# A minibinder for a cyanophycin synthase-like N-terminal domain

The surface covered by this binder had two parts: a stretch of β-strand with backbone groups available for pairing, and a helix bearing both leucines and charged side chains. It belonged to the cyanophycin synthase-like N-terminal domain-containing protein from Eggerthellaceae, and the design was an 85-residue minibinder. All structures were modelled, and the effects on binding were predicted from them rather than measured.

Target sequence: MSACDTAPLAIERLTVRADRLVCDVALAPGTPHRTSPLLMERVCAAHPHVPRHACVNDEGDTFAAVMNGTSLPHLLEHLVIDLQTQAAAQRDAVFVGTTEWTDERAGRARIEVSFIDDLVALRAFRDAIAFLNAAVVR

Starting design: RVKDDMILVVEDEEIAEILRLFFRYHDRFEKGENFDLIISFMPDGSILLELIDDDTGSTLIYELRQLGNTNRYRLKKIFERRFPQ

Here is the predicted structure of the unmutated complex.
């Protein structure tokens, strides 16, 4: 395995609790820890509702307020929420999440996202990280 | 029924949605109800599947490993500790 083959983000662990998934994710060396306007242009083309997600932050009350300079794990959280929302049978389904660095220097973070359907949540993490990894390397 | 050591043929789709959420949490961790399922992606490419009963501390751990570059996977119990309720 060469350095060129290392994905920018890798899931190390998924813990399935009663109503949430806890994801421990690692960023490969050299991966930018934060989003950029250029990255978010690519992301929003595929996920146009993400900027409107409710988000508790110091800049406002939506993800849009911080999206051009937030952490990549935080973006992953919102992509998982967006994918679960798209898959939900109930239009009023609500998903909540949190993200924190567990070791920012080493690029390790923990993401928690609630779910209604555990298989949908598992698939959402797989698909979100694949999408994000592709978006980051472009 | 989950055996202690099995060979499975799996047409990937992320190891068939990690063995259909580890055989539906190993049949609700043999009916104990309150537990976590932990899926760990190891550096050597194997996957550890842990079931931990939060009430009793009972624990099962399985290793899921691809056999060569084939569509066959070995699922093997590598740890078991059980406590009464």
């Amino acid at each position: 395995m060469s350095a060129c083959d290392t994905a920018p983000l890798a899931i190390e662990r998924l813990t399935v609790r009663a109503d949430r998934l806890v994801c421990d994710v690692a960023l490969a060396p050299g991966t930018p820890h934060r989003t950029s306007p250029l990255l978010m242009e690519r992301v929003c083309a595929a996920h146009p509702h993400v900027p409107r997600h409710a988000c508790v932050n110091d800049e406002g009350d939506t993800f849009a307020a911080v999206m051009n300079g937030t952490s990549l794990p935080h973006l992953l959280e919102h992509l998982v929420i967006d994918l679960q929302t798209q898959a939900a049978a109930q239009r009023d389904a609500v998903f909540v999440g949190t993200t924190e660095w567990t070791d920012e220097r080493a690029g390790r973070a923990r993401i928690e996202v609630s779910f209604i359907d555990d298989l949908v949540a598992l698939r959402a993490f797989r698909d979100a990280i694949a999408f994000l990894n592709a978006a980051v390397v472009r | 029924r989950v055996k202690d050591d099995m060979i499975l043929v799996v047409e990937d789709e992320e190891i068939a949605e990690i063995l259909r959420l580890f055989f539906r949490y190993h049949d609700r961790f043999e009916k104990g109800e309150n537990f976590d399922l932990i899926i760990s992606f190891m550096p050597d490419g194997s996957i550890l599947l842990e079931l931990i009963d939060d009430d009793t501390g009972s624990t099962l751990i399985y290793e899921l490993r691809q056999l060569g570059n084939t569509n066959r996977y070995r699922l093997k119990k590598i740890f078991e500790r059980r406590f009464p309720q």

In the starting model, the binder's second strand paired with the target strand, with backbone hydrogen bonds joining binder Leu37, Ile39 and Phe41 to target Val16, Leu14 and Glu12, respectively. A binder loop, from Glu14 to Tyr25, lay against target helix residues Asp118, Leu119, Leu122, Arg123 and Arg126. Each trial was made on the working design, meaning the best design so far, and compared with it.

## The strand pairing and the neighbouring helix

Trial 1 made p.Asp36Val, and the variant was predicted to perform on par with the starting design. Binder Asp36 had rested against target Thr15 and formed a salt bridge with target Arg17, whereas valine only grazed these residues and Val16. The salt bridge apparently contributed little overall, as often happens when water competes for both charges. The change was not kept.

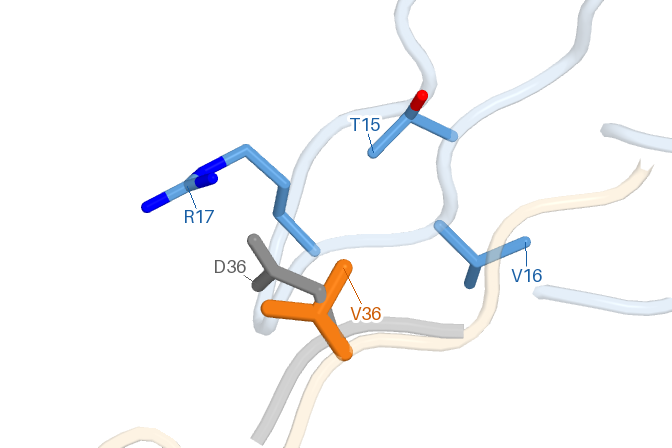
The site of p.Asp36Val beside target Thr15, Val16 and Arg17, with the old side chain in gray, the new one in orange and target residues in blue. Only one of the repeated predictions is pictured each time, with dashes for its possible hydrogen bonds; the text follows the consensus of the predictions, so the two can differ.

Trial 2 combined p.Leu21Phe + p.Phe41Lys, and was expected to come out far behind the working design. Binder Leu21 had sat against target Asp118 and Leu119, and binder Phe41 against target Ile11, Glu12 and Leu14. The variant could not be placed reliably on the target, so its contacts were unknown. Crowding at the helix and a charge on a largely nonpolar strand patch were both plausible causes, but the trial did not separate them. Both changes were dropped.

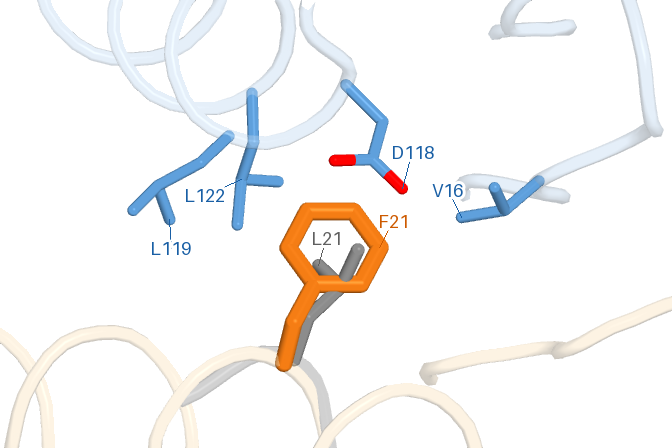
The site of p.Leu21Phe, with target Val16, Asp118, Leu119 and Leu122.

## The helix around target Arg123

For the binder carrying p.Glu17Asn in trial 3, the computed association was on par with that of the working design. Binder Glu17 had formed a salt bridge with target Arg123, while asparagine only brushed target Leu119 and Leu122. Binder Glu13 and Glu14 picked up salt bridges with target Arg123 and Arg126, respectively, which may have made up for the loss. Glu17 stayed.

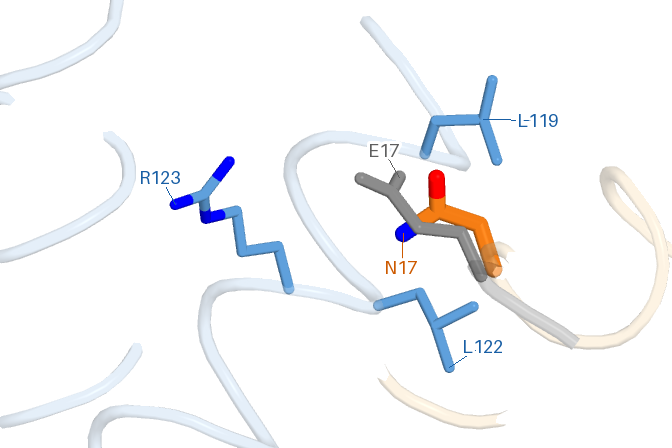
The change p.Glu17Asn beside target Leu119, Leu122 and Arg123.

In trial 4, p.Glu17Lys lowered predicted binding. The lysine lay against target Leu119 but put a positive charge near target Arg123, the former salt-bridge partner, and binder Ile18 lost its packing against target Leu122. Since neutral asparagine had been tolerated, repulsion and the lost packing were likelier causes than the missing bridge alone. The change was discarded.

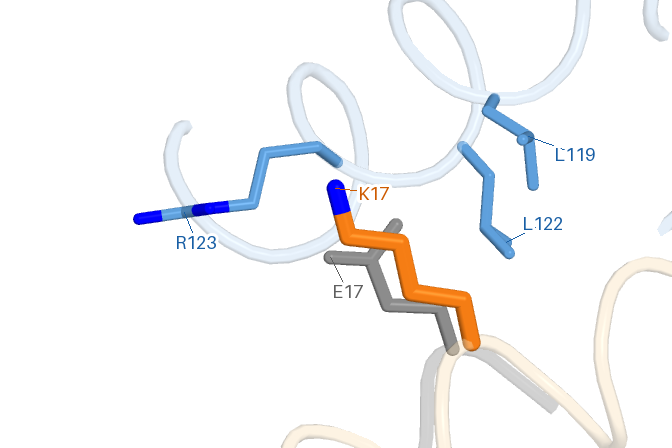
The change p.Glu17Lys beside target Leu119, Leu122 and Arg123.

## The ends of the strand and the helix face

With p.Phe35Glu + p.Phe41Tyr in trial 5, the modelled binder appeared to bind about as tightly as the working design. Binder position 35 made only glancing contact with target Val16 before and after. Tyr41 kept the backbone hydrogen bond to target Glu12 and the packing against Ile11, though it no longer packed against Glu12 or Leu14. A second kind of aromatic ring thus seemed acceptable here, at least in this pair. Neither change was retained.

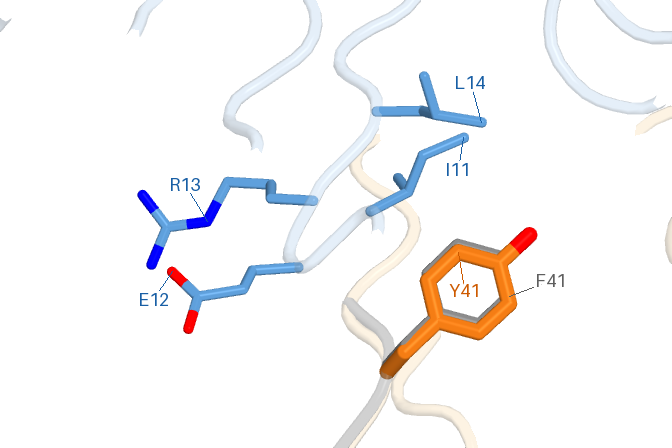
The site of p.Phe41Tyr, with target Ile11, Glu12, Arg13 and Leu14.

The trial 6 variant, p.Glu17Leu + p.Leu37Arg, was predicted to perform about as well as the working design. Binder Leu17 traded the salt bridge for packing against target Leu119 and Arg123, and binder Glu14 gained a bridge to target Arg126. Arg37 preserved leucine's backbone bond and packing with target Val16, adding hydrogen bonds to the backbone of Val16 and Arg17. However, packing was lost between binder Tyr25 and target Val16, and between binder Phe41 and target Glu12. Gains and losses may have cancelled, and the pair was set aside.

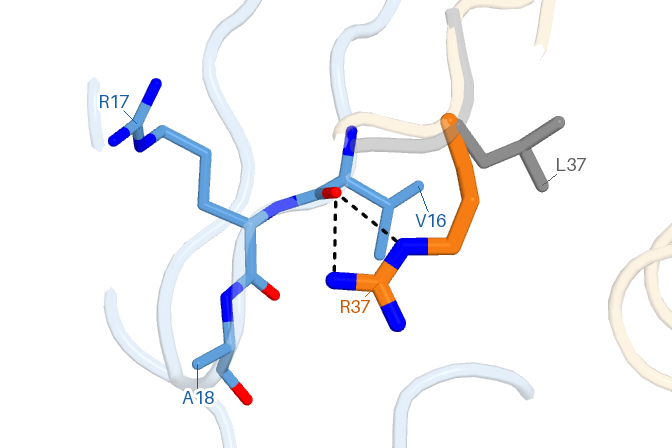
The site of p.Leu37Arg, with target Val16, Arg17 and Ala18.

Trial 7 introduced p.Glu17Ser, which was expected to finish level with the working design. Like asparagine, serine gave up the bridge to target Arg123 and only skimmed Leu119 and Leu122. No replacement bridge appeared this time, suggesting that the glutamate's ion pair was worth little on balance. The working design stayed as it was.

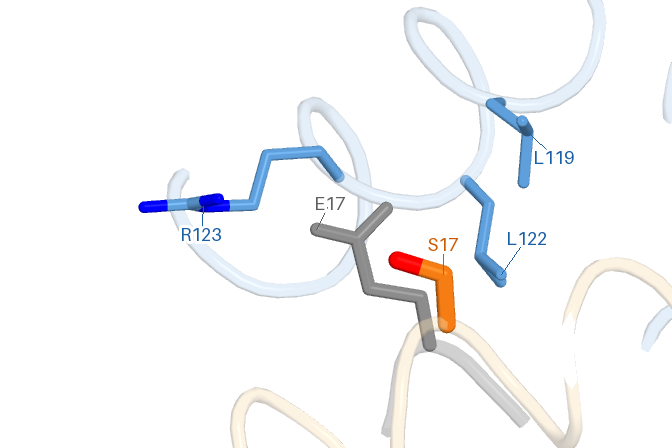
The change p.Glu17Ser beside target Leu119, Leu122 and Arg123.

## The binder's strands

For the binder carrying p.Phe35Val + p.Asp36Val in trial 8, predicted association was favored over that of the working design. Val35, like the phenylalanine, scarcely reached target Val16, and Val36 again exchanged the Thr15 packing and Arg17 salt bridge for faint contacts. Because p.Asp36Val alone had been neutral, the comparison pointed to Val35, either by itself or together with Val36. The contacts did not explain the gain, although β-branched valines favor strand conformations and may have steadied this segment. Both changes entered the working design.

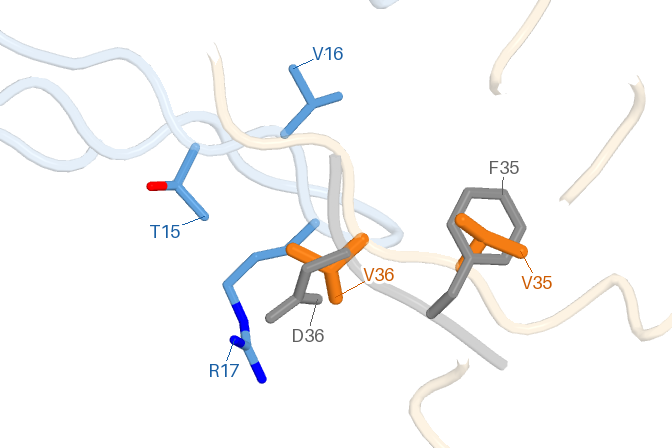
The changes p.Phe35Val + p.Asp36Val, with target Thr15, Val16 and Arg17.

In trial 9, p.Leu37Phe kept predicted binding steady relative to the new working design. Phenylalanine made the same backbone hydrogen bond and packing contact with target Val16 as leucine had. Arginine had preserved both as well, so this position seemed to accept varied side chains while the backbone pairing held. Leu37 remained.

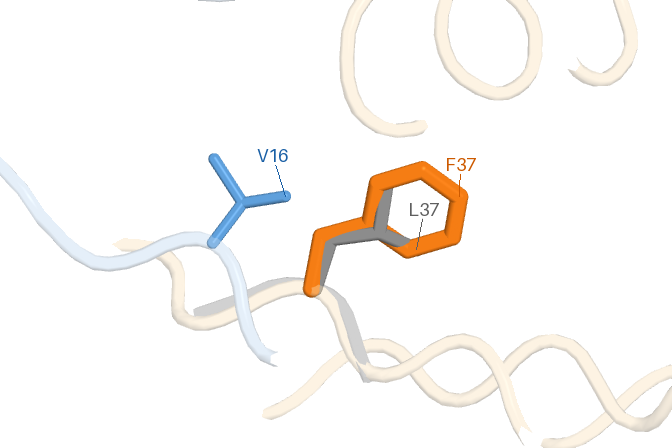
The change p.Leu37Phe next to target Val16.

With p.Ile38Thr in trial 10, the binder was predicted to hold the target about as tightly as before. Isoleucine had lain against target Arg13 and Thr15. Threonine, also β-branched but carrying a hydroxyl, kept the Arg13 contact and hydrogen-bonded to Thr15. Binder Val36 gained packing against target Arg17, while binder Phe41 lost it against target Glu12. The exchange looked even and was not carried forward.

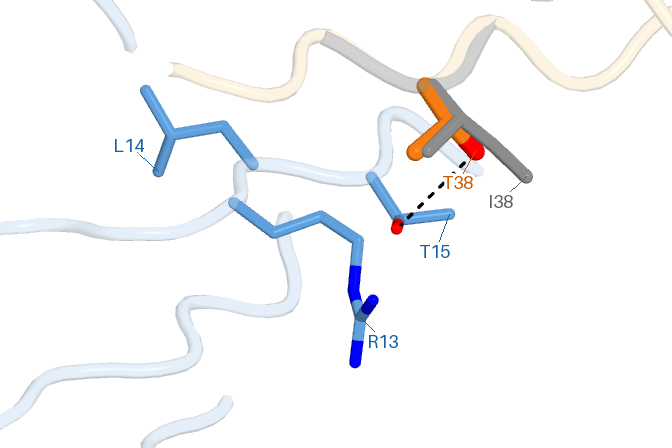
The site of p.Ile38Thr, with target Arg13, Leu14 and Thr15.

The p.Val9Asn variant of trial 11 was computed to perform better against the target than the working design. Position 9 lay in the binder's first strand, where neither residue made a persistent target contact. An indirect effect on the binder's fold was possible, but the contacts offered no explanation. Asn9 was kept.

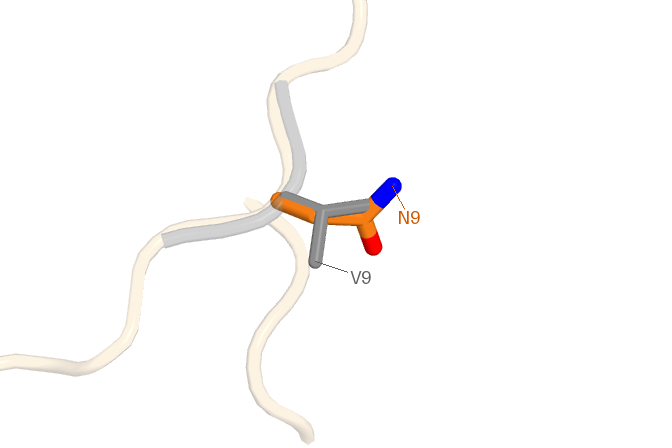
The site of p.Val9Asn, with no target residue near enough to be drawn.

## The arginines and leucines of the helix

Trial 12 made p.Glu17Asp, which was expected to come out ahead of the working design. Glutamate had bridged to target Arg123 alone. Aspartate bridged to both Arg123 and Arg126, and also packed against target Leu119 and Arg123. Being one methylene shorter, it probably held the same charge in a better place for the two arginines, with less flexibility to lose on binding. Asp17 joined the working design.

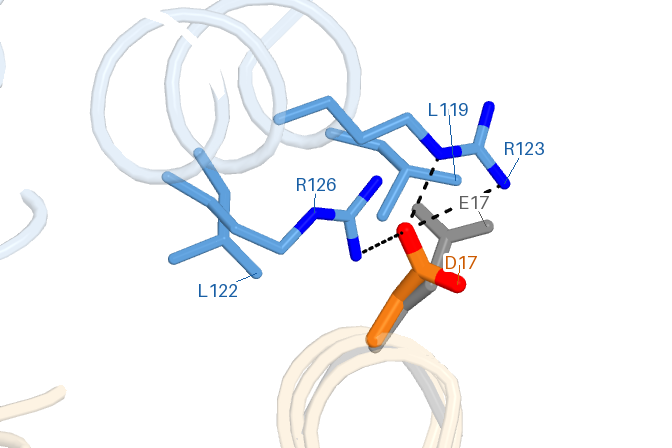
The change p.Glu17Asp among target Leu119, Leu122, Arg123 and Arg126.

For the binder carrying p.Asp17Val in trial 13, modelled association was strongly disfavored relative to the working design. Valine still leaned on target Arg123 but lost both salt bridges and the Leu119 contact. Binder Glu14 gained a bridge to target Arg126, and binder Arg20 no longer sat near the like charge of target Arg123, yet these shifts evidently did not compensate. Earlier neutral replacements had been compared with glutamate, so the large drop probably reflected aspartate's better fit, perhaps along with a poor match between branched valine and this loop. Asp17 stayed.

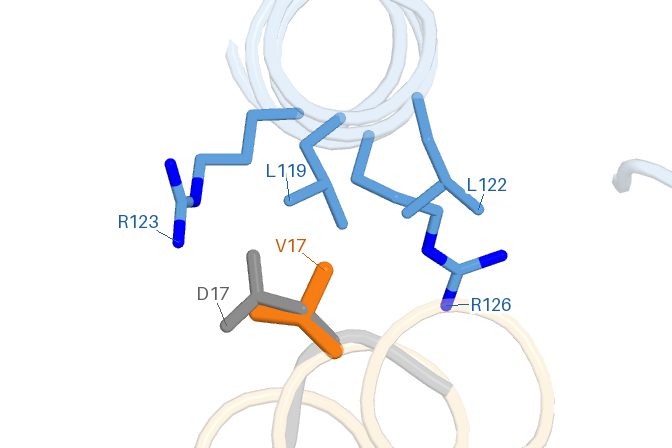
The change p.Asp17Val among target Leu119, Leu122, Arg123 and Arg126.

In trial 14, p.Leu21Tyr sharply lowered predicted binding. In the working design, binder Leu21 nestled against target Asp118, Leu119 and Leu122. Tyrosine kept the first two contacts, but both it and binder Ile18 lost their packing against Leu122. The ring was probably too bulky for this spot, a reading consistent with trial 2, although phenylalanine had not been tested alone there. Leucine was retained.

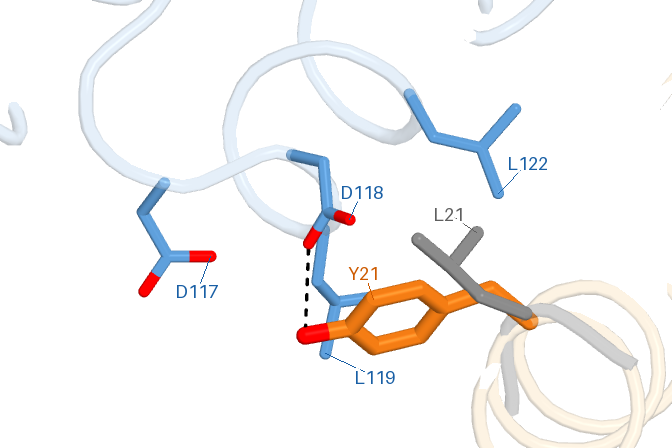
The site of p.Leu21Tyr, with target Asp117, Asp118, Leu119 and Leu122.

With p.Glu14Tyr in trial 15, the binder appeared in the predictions to bind about as tightly as the working design. Glutamate had rested against target Arg126, and tyrosine kept that contact while also reaching target Leu122. This position seemed to have room for a ring, but the added contact brought no clear benefit and the change was not adopted.

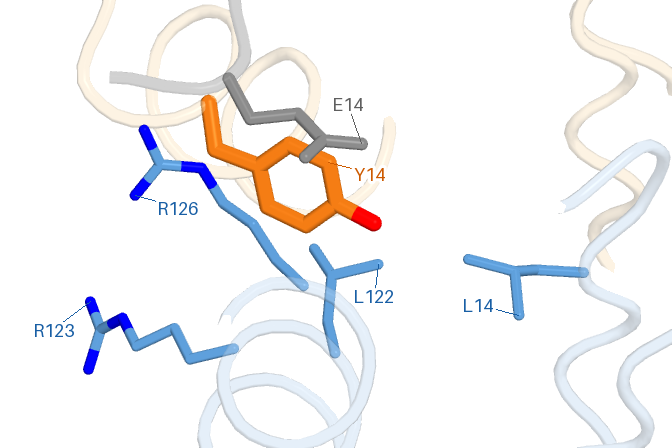
The site of p.Glu14Tyr, with target Leu14, Leu122, Arg123 and Arg126.

## The strand near target Arg17

Trial 16 paired p.Lys31Arg + p.Val36Thr, and the variant was predicted to perform on par with the working design. Binder position 31, in a loop, had no lasting target contact with either basic residue. Thr36, similar in shape to valine, made the same light contacts with target Thr15, Val16 and Arg17. Little had altered at the interface, and neither change was kept.

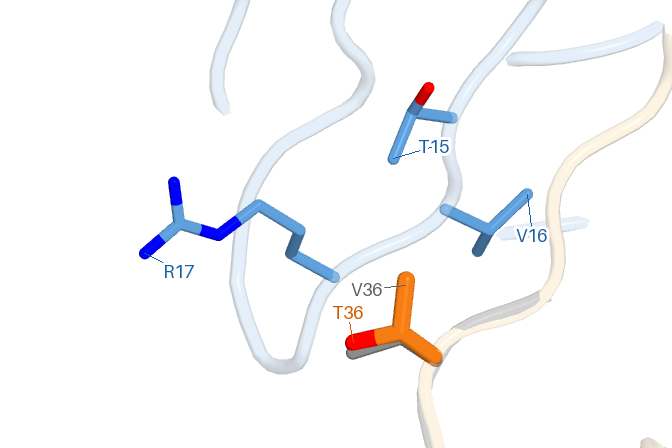
The change p.Val36Thr beside target Thr15, Val16 and Arg17.

## The whole interface

The best design overall came from trial 12 and carried p.Val9Asn + p.Glu17Asp + p.Phe35Val + p.Asp36Val. It was predicted to bind far better than the starting design, and its interface was modelled with confidence.

Final design: RVKDDMILNVEDEEIADILRLFFRYHDRFEKGENVVLIISFMPDGSILLELIDDDTGSTLIYELRQLGNTNRYRLKKIFERRFPQ

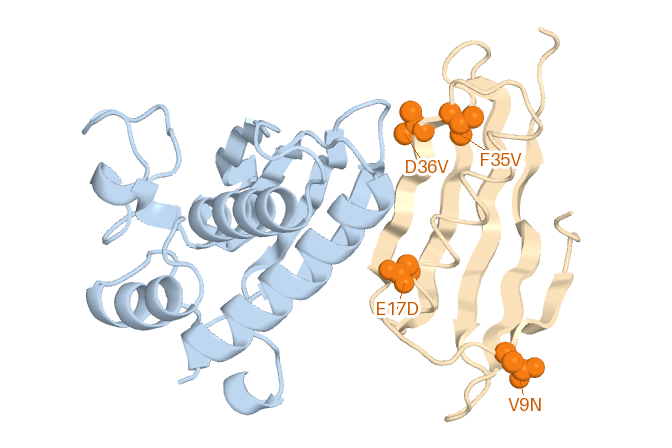
The final complex, with the target in pale blue, the binder in pale orange and the side chains that differ from the start as orange spheres.

At the target helix, the predictions favored a short acidic side chain at binder position 17, where aspartate engaged both Arg123 and Arg126. They also favored leucine at binder position 21, which together with Ile18 covered target Leu119 and Leu122. Binder Arg24 and Tyr25 supplied a salt bridge and a hydrogen bond to target Asp118, although neither they nor Ile18 were varied.

Along the target strand, the favored design kept backbone pairing through binder positions 37, 39 and 41, with an aromatic ring at 41 and a hydrogen bond from Ser40 to target Arg13. Binder positions 14, 36, 37 and 38 tolerated the alternatives tried. The valine pair at 35 and 36 and asparagine at 9 were preferred for reasons the contacts did not reveal.

The predictions argued against a positive charge at position 17, against exchanging its aspartate for valine, and against a bulky aromatic residue at 21. Lysine at 41 was also suspect, though it had been tried only alongside another change.